A protein surface that mixes greasy side chains with charged ones poses a double problem: a binder has to cover the former without stranding the latter away from water or a partner. Here that surface belongs to the ribosomal silencing factor RsfS from Synergistales, and the binder is a nanobody. All structures and binding outcomes below come from computation rather than experiment.

The target sequence is: MRTSKSADFSKIVDILSDRHGGKIAVISLAGQSTIADHFVLVTAKSDIHMRTLKDYVTDYLEEQEISYSVEGENSRLWILIDAKDVVVNIFSRKGREFYRLESIWADAPIEYFGGEESEEGADI

The starting nanobody is: QVQLQESGGGLVQAGSSLRLACAATGSIFSFNLMGWYRQAPGKQRGMVAIIKGESRTDYADSVKGRFTISRDNAKNTVYLQMNSLKPEDTATYYCHAFRIFYEENRLRLAMYWGQGTQVTVSS

Modelled complex:
């Protein structure tokens, strides 16, 4: 049984967590959208931290020989890594608040990692 | 070419209401997000109210209970009903939208901003 290479979102979550990414969330898009299977969201502490998280994710994708592209590489708010089945969204704190992307697809399940939840007004 | 056009701004007294409208013109398609952001002199632009997807809304804490965002999908238009206006609501209000879509086997993120409409609330 042969399949094309695809990103493992669980491994990506581990990488982001190990590198101190905050407020990690995974949105499962099955039945909601055809653009990807999973959206991974993470909040970085600084501009440098955004770049560090991006580099660790892209290094993993390159090691696994997974094709990807990057939107907003020079952004201070939002970097998007398109790895086809998995899309990784790296936000600054300001960017996370500015866009508030959680629940962009109405009924998509969201799982949080790292033990943090949104406080007041958790969106779903 | 997509353009966002704001309307409904003006000068009003504290306690008054205003209704802002933002119409998308040019190309007609669904946005993943439409909403309102504002910037007062000397401050950073910040989120006021947004609609995500079909109907999910989110508000800045400072406007909750006073402002209501709504959407007319048939017109690609979003509205901001602003009640109980306060002097601290004085700002330029900008319409914003973005869309995530596949084009040529690549995920794209398109972002749009209006030119802004001034809201001034006097004491």
């Amino acid at each position: 049984m042969r399949t094309s290479k695809s990103a493992d979102f669980s491994k990506i979550v581990d990488i982001l967590s190990d590198r101190h990414g905050g407020k990690i969330a995974v949105i499962s898009l099955a039945g909601q959208s055809t653009i990807a299977d999973h959206f991974v969201l993470v909040t970085a502490k600084s501009d440098i931290h955004m770049r560090t998280l991006k580099d660790y994710v892209t290094d993993y994708l390159e090691e696994q020989e997974i094709s990807y592209s990057v939107e907003g590489e020079n952004s201070r708010l939002w970097i998007l890594i398109d790895a086809k089945d998995v899309v990784v969204n790296i936000f600054s704190r300001k960017g996370r608040e500015f866009y508030r992307l959680e629940s962009i697809w109405a009924d998509a399940p969201i799982e949080y990692f790292g033990g943090e939840e949104s406080e007041e007004g958790a969106d779903i | 070419q997509v353009q966002l056009q704001e309307s409904g701004g003006g000068l009003v007294q504290a306690g008054s209401s205003l209704r802002l409208a933002c119409a998308a013109t040019g190309s007609i398609f669904s946005f993943n997000l439409m909403g309102w952001y504002r910037q007062a002199p000397g401050k950073q632009r910040g989120m006021v109210a947004i609609i995500k997807g079909e109907s999910r809304t989110d508000y800045a804490d400072s406007v909750k209970g006073r402002f209501t965002i709504s959407r007319d999908n048939a017109k690609n238009t979003v509205y901001l009903q602003m009640n109980s206006l306060k002097p601290e609501d004085t700002a330029t209000y900008y319409c914003h939208a973005f869309r995530i879509f596949y084009e040529e086997n690549r995920l794209r993120l398109a972002m749009y901003w209006g030119q802004g409409t001034q809201v001034t609330v006097s004491s």

Numbering runs sequentially along each chain, with no antibody scheme. The binder's CDR3 lies across target strands bearing W78, L80 and D82, while CDR2 meets the region around target R100, S103 and I104. The starting design is the first lead.

Is F98L, in the binder's CDR3, predicted to be favourable or unfavourable for binding? Favourable. The phenylalanine rests against target W78, Y99, L101 and I104, whereas leucine keeps only W78. Lost contacts do not explain a gain, though a smaller, flexible side chain may fit this hydrophobic patch more easily. F98L joins the lead.

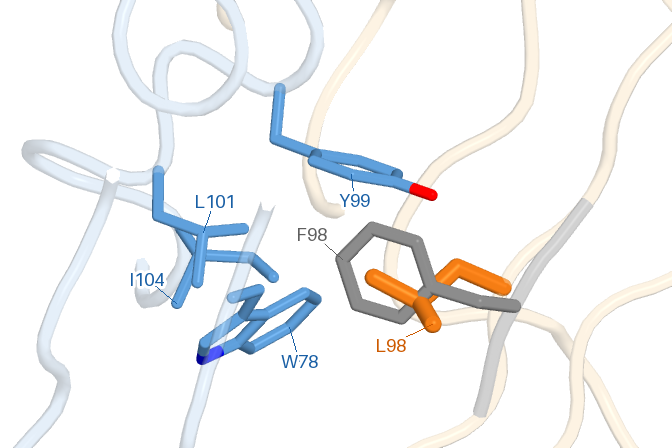
Binder F98L beside target W78, Y99, L101 and I104, with the old side chain gray, the new one orange and target residues blue. These views use one predicted model apiece and draw its polar contacts as dashes; a bond that most other predictions lack is treated as absent in the text.

Is the R56S variant expected to bind worse than the current lead? Yes, much worse. This CDR2 arginine lies against target S103 and A106, and with serine the complex has no reliable placement. Serine is probably too short to reach them.

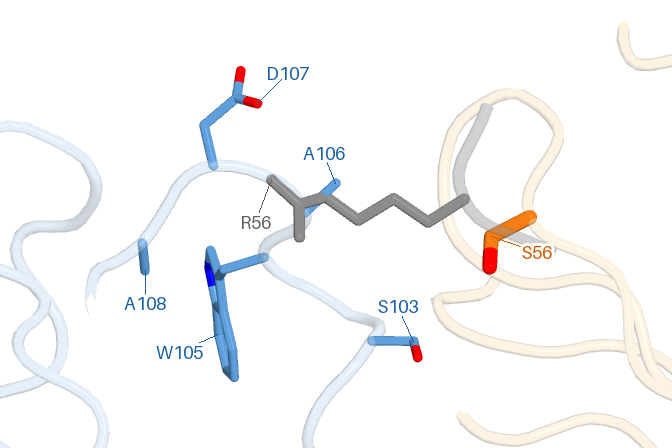
Binder R56S near target S103, W105 and A106.

Does D58W, also in CDR2, make the binder stick better in the model? No, it makes binding far worse. The aspartate forms a salt bridge with target R100. Tryptophan replaces that negative charge with a bulky ring, and no dependable binding arrangement emerges, which suggests that the charge pair matters.

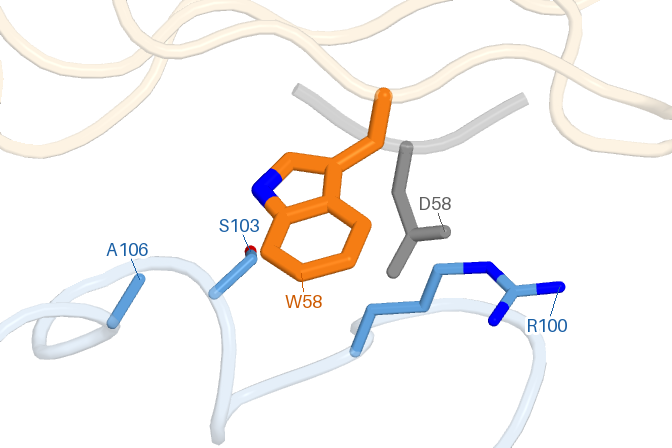
Binder D58W near target R100, S103 and A106.

Is R106L, in CDR3, favourable or unfavourable for predicted binding? Unfavourable. The arginine pairs with target E71, while leucine only brushes target D82. A nonpolar side chain seems poorly suited to this acidic stretch.

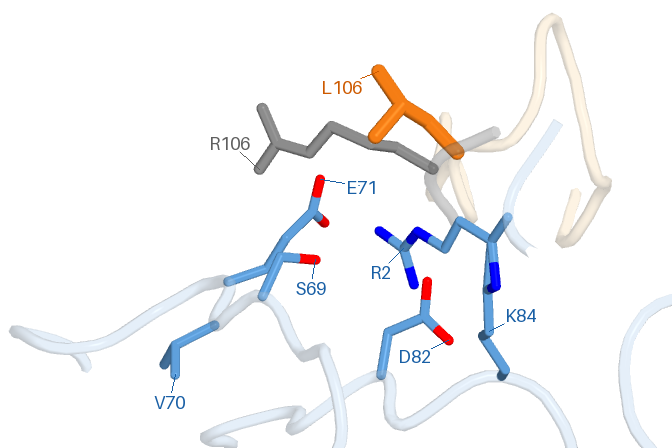
Binder R106L near target S69, V70, E71 and D82.

Is the K52Y variant, altered in CDR2, predicted to bind worse? No, better. The lysine hydrogen-bonds to the backbone of target R100 and E102 and touches I104. Tyrosine bonds to the backbone of target Y99 and R100 and lies against both S103 and I104. Its ring plausibly covers more surface while its hydroxyl takes over the polar role. Elsewhere, binder I50 reaches target Y99 and binder L109 reaches E71, although binder R56 loses its packing against S103. The lead now carries F98L and K52Y.

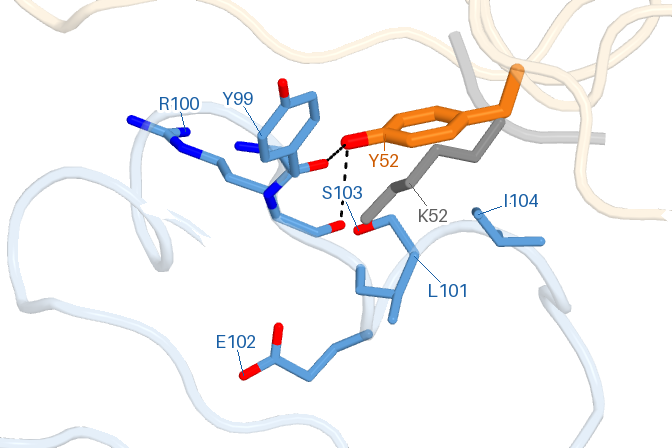
Binder K52Y beside target Y99, R100, E102, S103 and I104.

With that tyrosine in place, does D58W improve modelled binding? No, it makes it worse. This time tryptophan settles against target R100, as do binder I50 and Y52, but the salt bridge is gone and binder M47 and Y59 lose their contacts with that arginine. Packing around the charge apparently does not make up for pairing with it.

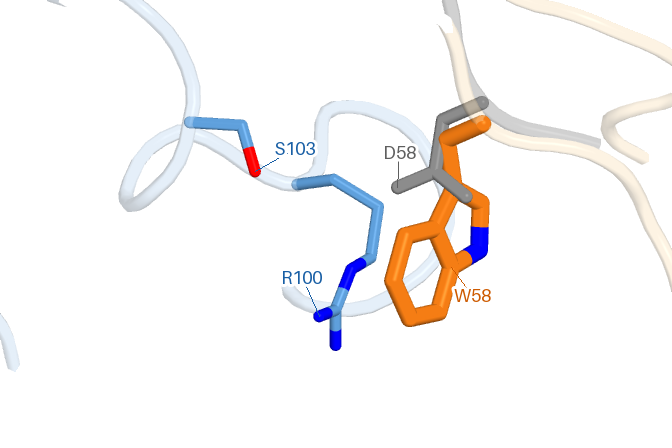
Binder D58W beside target R100 and S103.

Is L109Y, in CDR3, computed to help or hinder binding? Neither; it looks neutral. Tyrosine keeps the leucine's contacts with target E71, W78 and L80 and adds a hydrogen bond to the W78 backbone. Other CDR3 residues gain packing, but binder M47 and I50 lose theirs and binder Y52 loses its bond to the target R100 backbone. These shifts may cancel, and the lead is unchanged.

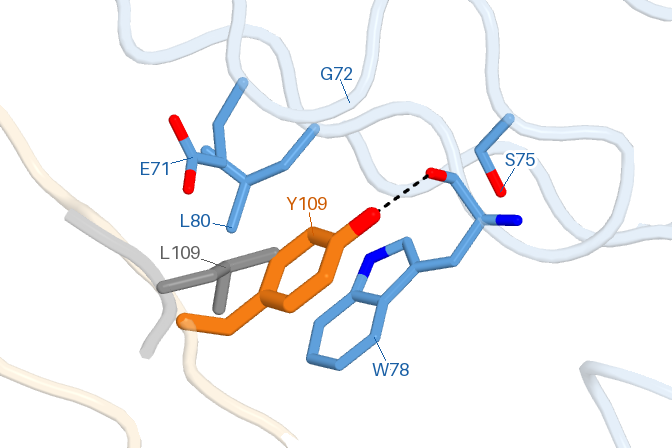
Binder L109Y beside target E71, W78 and L80.

Is the R56N variant predicted to bind worse? Yes, far worse. In the current lead, the arginine hydrogen-bonds to the backbone of target S103 and touches A106. Asparagine can also donate hydrogen bonds, yet like serine it leaves the complex without a trustworthy structure. The position seems to need arginine's reach, its charge, or both.

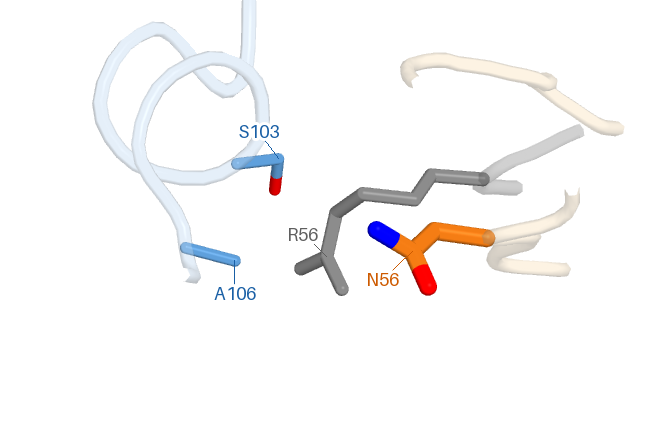
Binder R56N near target S103 and A106.

Do D58E and Y59N together, both in CDR2, strengthen predicted binding? No, they weaken it greatly. Glutamate preserves the salt bridge with target R100 and adds a hydrogen bond to S103, but the backbone bond from binder position 59 to R100 disappears. Binder I50, Y52 and L109 also lose contacts. Neither mutation can be blamed individually, but keeping the charge pair is evidently not enough.

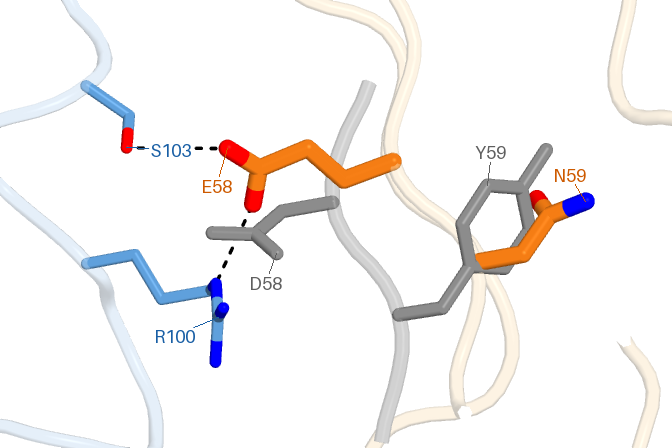
Binder D58E and Y59N near target R100 and S103.

Is I100L, in CDR3, favourable or unfavourable in the model? Neither; binding is about the same. The isoleucine only grazes target I35, W78 and I104, while leucine meets target F39. Binder H96 and L98 gain contact with target Y99, and binder L109 loses L80. Either aliphatic shape seems acceptable in this greasy area, and the lead keeps isoleucine.

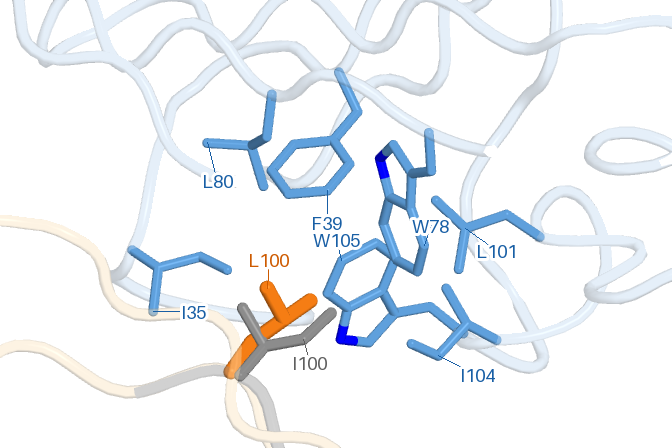
Binder I100L among target I35, F39, W78 and I104.

Is the Y102R variant, changed in CDR3, expected to bind worse? No, about equally. The tyrosine skims target I35, D82 and K84. Arginine forms a salt bridge with D82 and bonds to the backbone of I35 and K84, but it also sits near the positive charge of K84, and binder R108 loses its salt bridge with target E71. The gains and costs may balance, and the mutation is not kept.

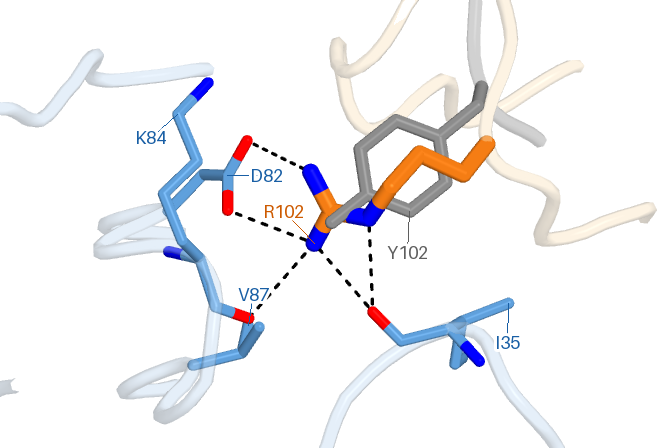
Binder Y102R near target I35, D82 and K84.

Does L107F, in CDR3, tighten modelled binding? No, it makes it much worse. The leucine nestles among target I35, L80, D82 and V87, with a backbone hydrogen bond to D82. Phenylalanine keeps that bond and reaches target A36 and F39, but gives up L80. The pairing of binder R108 with target E71 also breaks, and binder I50 leaves target Y99. The ring may be too large to fit without displacing the loop.

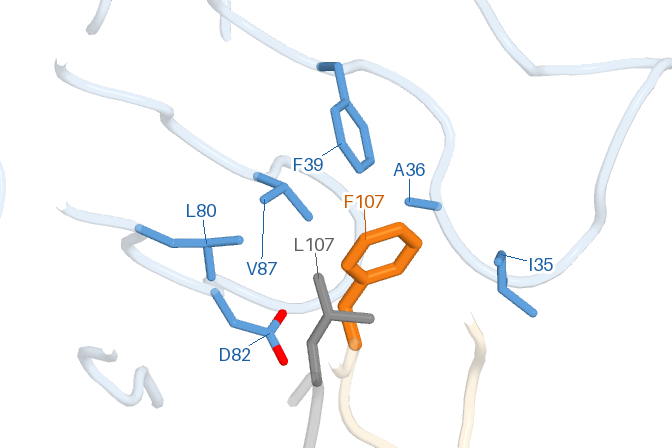
Binder L107F among target I35, A36, F39, L80, D82 and V87.

Is R106T predicted to be favourable or unfavourable? Strongly unfavourable. In the current lead the arginine only lightly touches target S69, V70, E71 and D82. Threonine just brushes S69 and D82, and binder L109 loses its contact with E71. Such faint contacts do not account for so large a drop, though both this result and R106L fit a preference for positive charge near the target's acids.

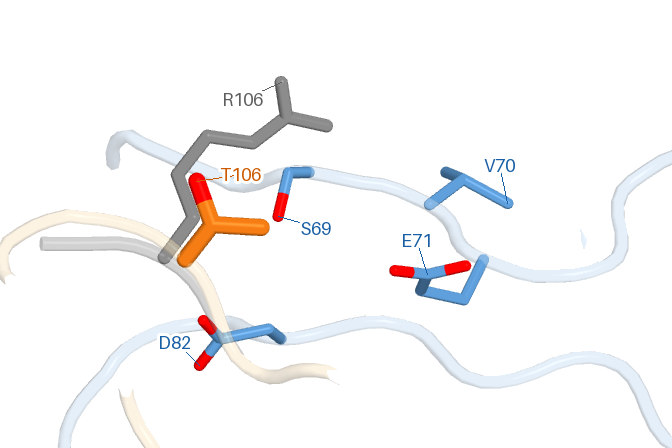
Binder R106T near target S69, V70, E71 and D82.

Is the M111A variant, altered in CDR3, expected to bind worse? Yes, far worse. The methionine lies against target W78 and Y99, and with alanine the binder finds no convincing position. A lone methyl group probably cannot reach these rings.

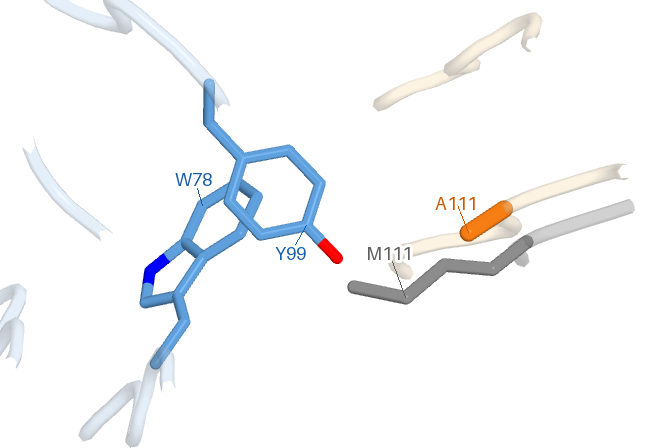
Binder M111A near target W78 and Y99.

Do L109Y and M111N together make the binder stick better in the model? Yes, they improve binding. The tyrosine retains packing against target E71, W78 and L80, bonds to the W78 backbone, and uses its own backbone to bond to E71. The asparagine gives up methionine's contact with W78, but still touches target Y99 and now hydrogen-bonds to it. Binder L33, R56 and H96 gain contacts, while binder Y37, M47 and I50 lose some. L109Y alone looks neutral and M111N is never tested alone, so the credit belongs to the pair. Both are carried forward.

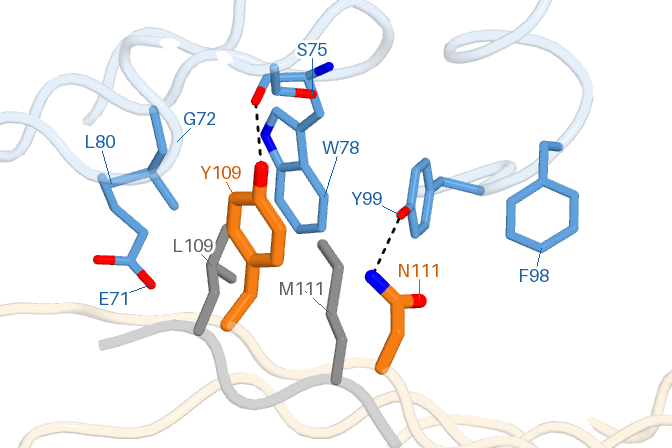
Binder L109Y and M111N beside target E71, W78, L80 and Y99.

The best design overall carries K52Y, F98L, L109Y and M111N. It is predicted to bind far better than the start, and its interface is modelled with confidence.

Its sequence is: QVQLQESGGGLVQAGSSLRLACAATGSIFSFNLMGWYRQAPGKQRGMVAIIYGESRTDYADSVKGRFTISRDNAKNTVYLQMNSLKPEDTATYYCHALRIFYEENRLRYANYWGQGTQVTVSS

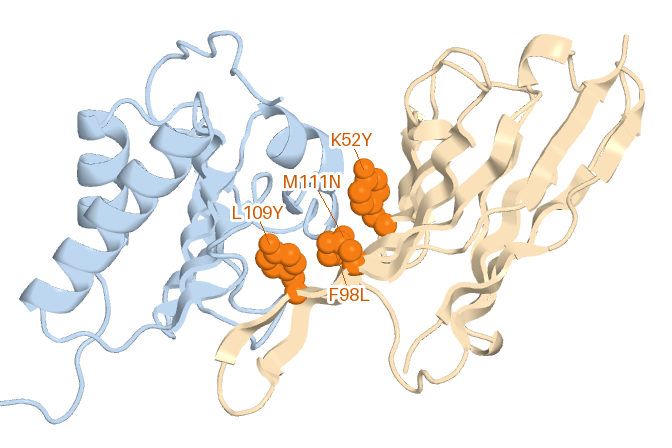
The whole final complex, with the target pale blue, the binder pale orange and side chains that differ from the start as orange spheres.

For this target, the predictions favour a CDR3 that covers the hydrophobic strands with closely fitted side chains. That means leucine rather than phenylalanine at binder position 98, against target W78, and at 107, among target I35, L80 and V87. Binder 111 appears to need enough length to reach target Y99, with asparagine doing well alongside tyrosine at 109. Arginine is preferred at binder 106, near the acidic target E71 and D82, while binder 100 and 102 tolerate the substitutions tried.

In CDR2, the predictions favour tyrosine at 52 against target S103 and I104, a long arginine at 56 reaching target S103 and A106, and aspartate at 58 paired with target R100. They argue against shortening binder 56, removing the charge at 58 or 106, combining D58E with Y59N, enlarging 107 to phenylalanine, or trimming 111 to alanine.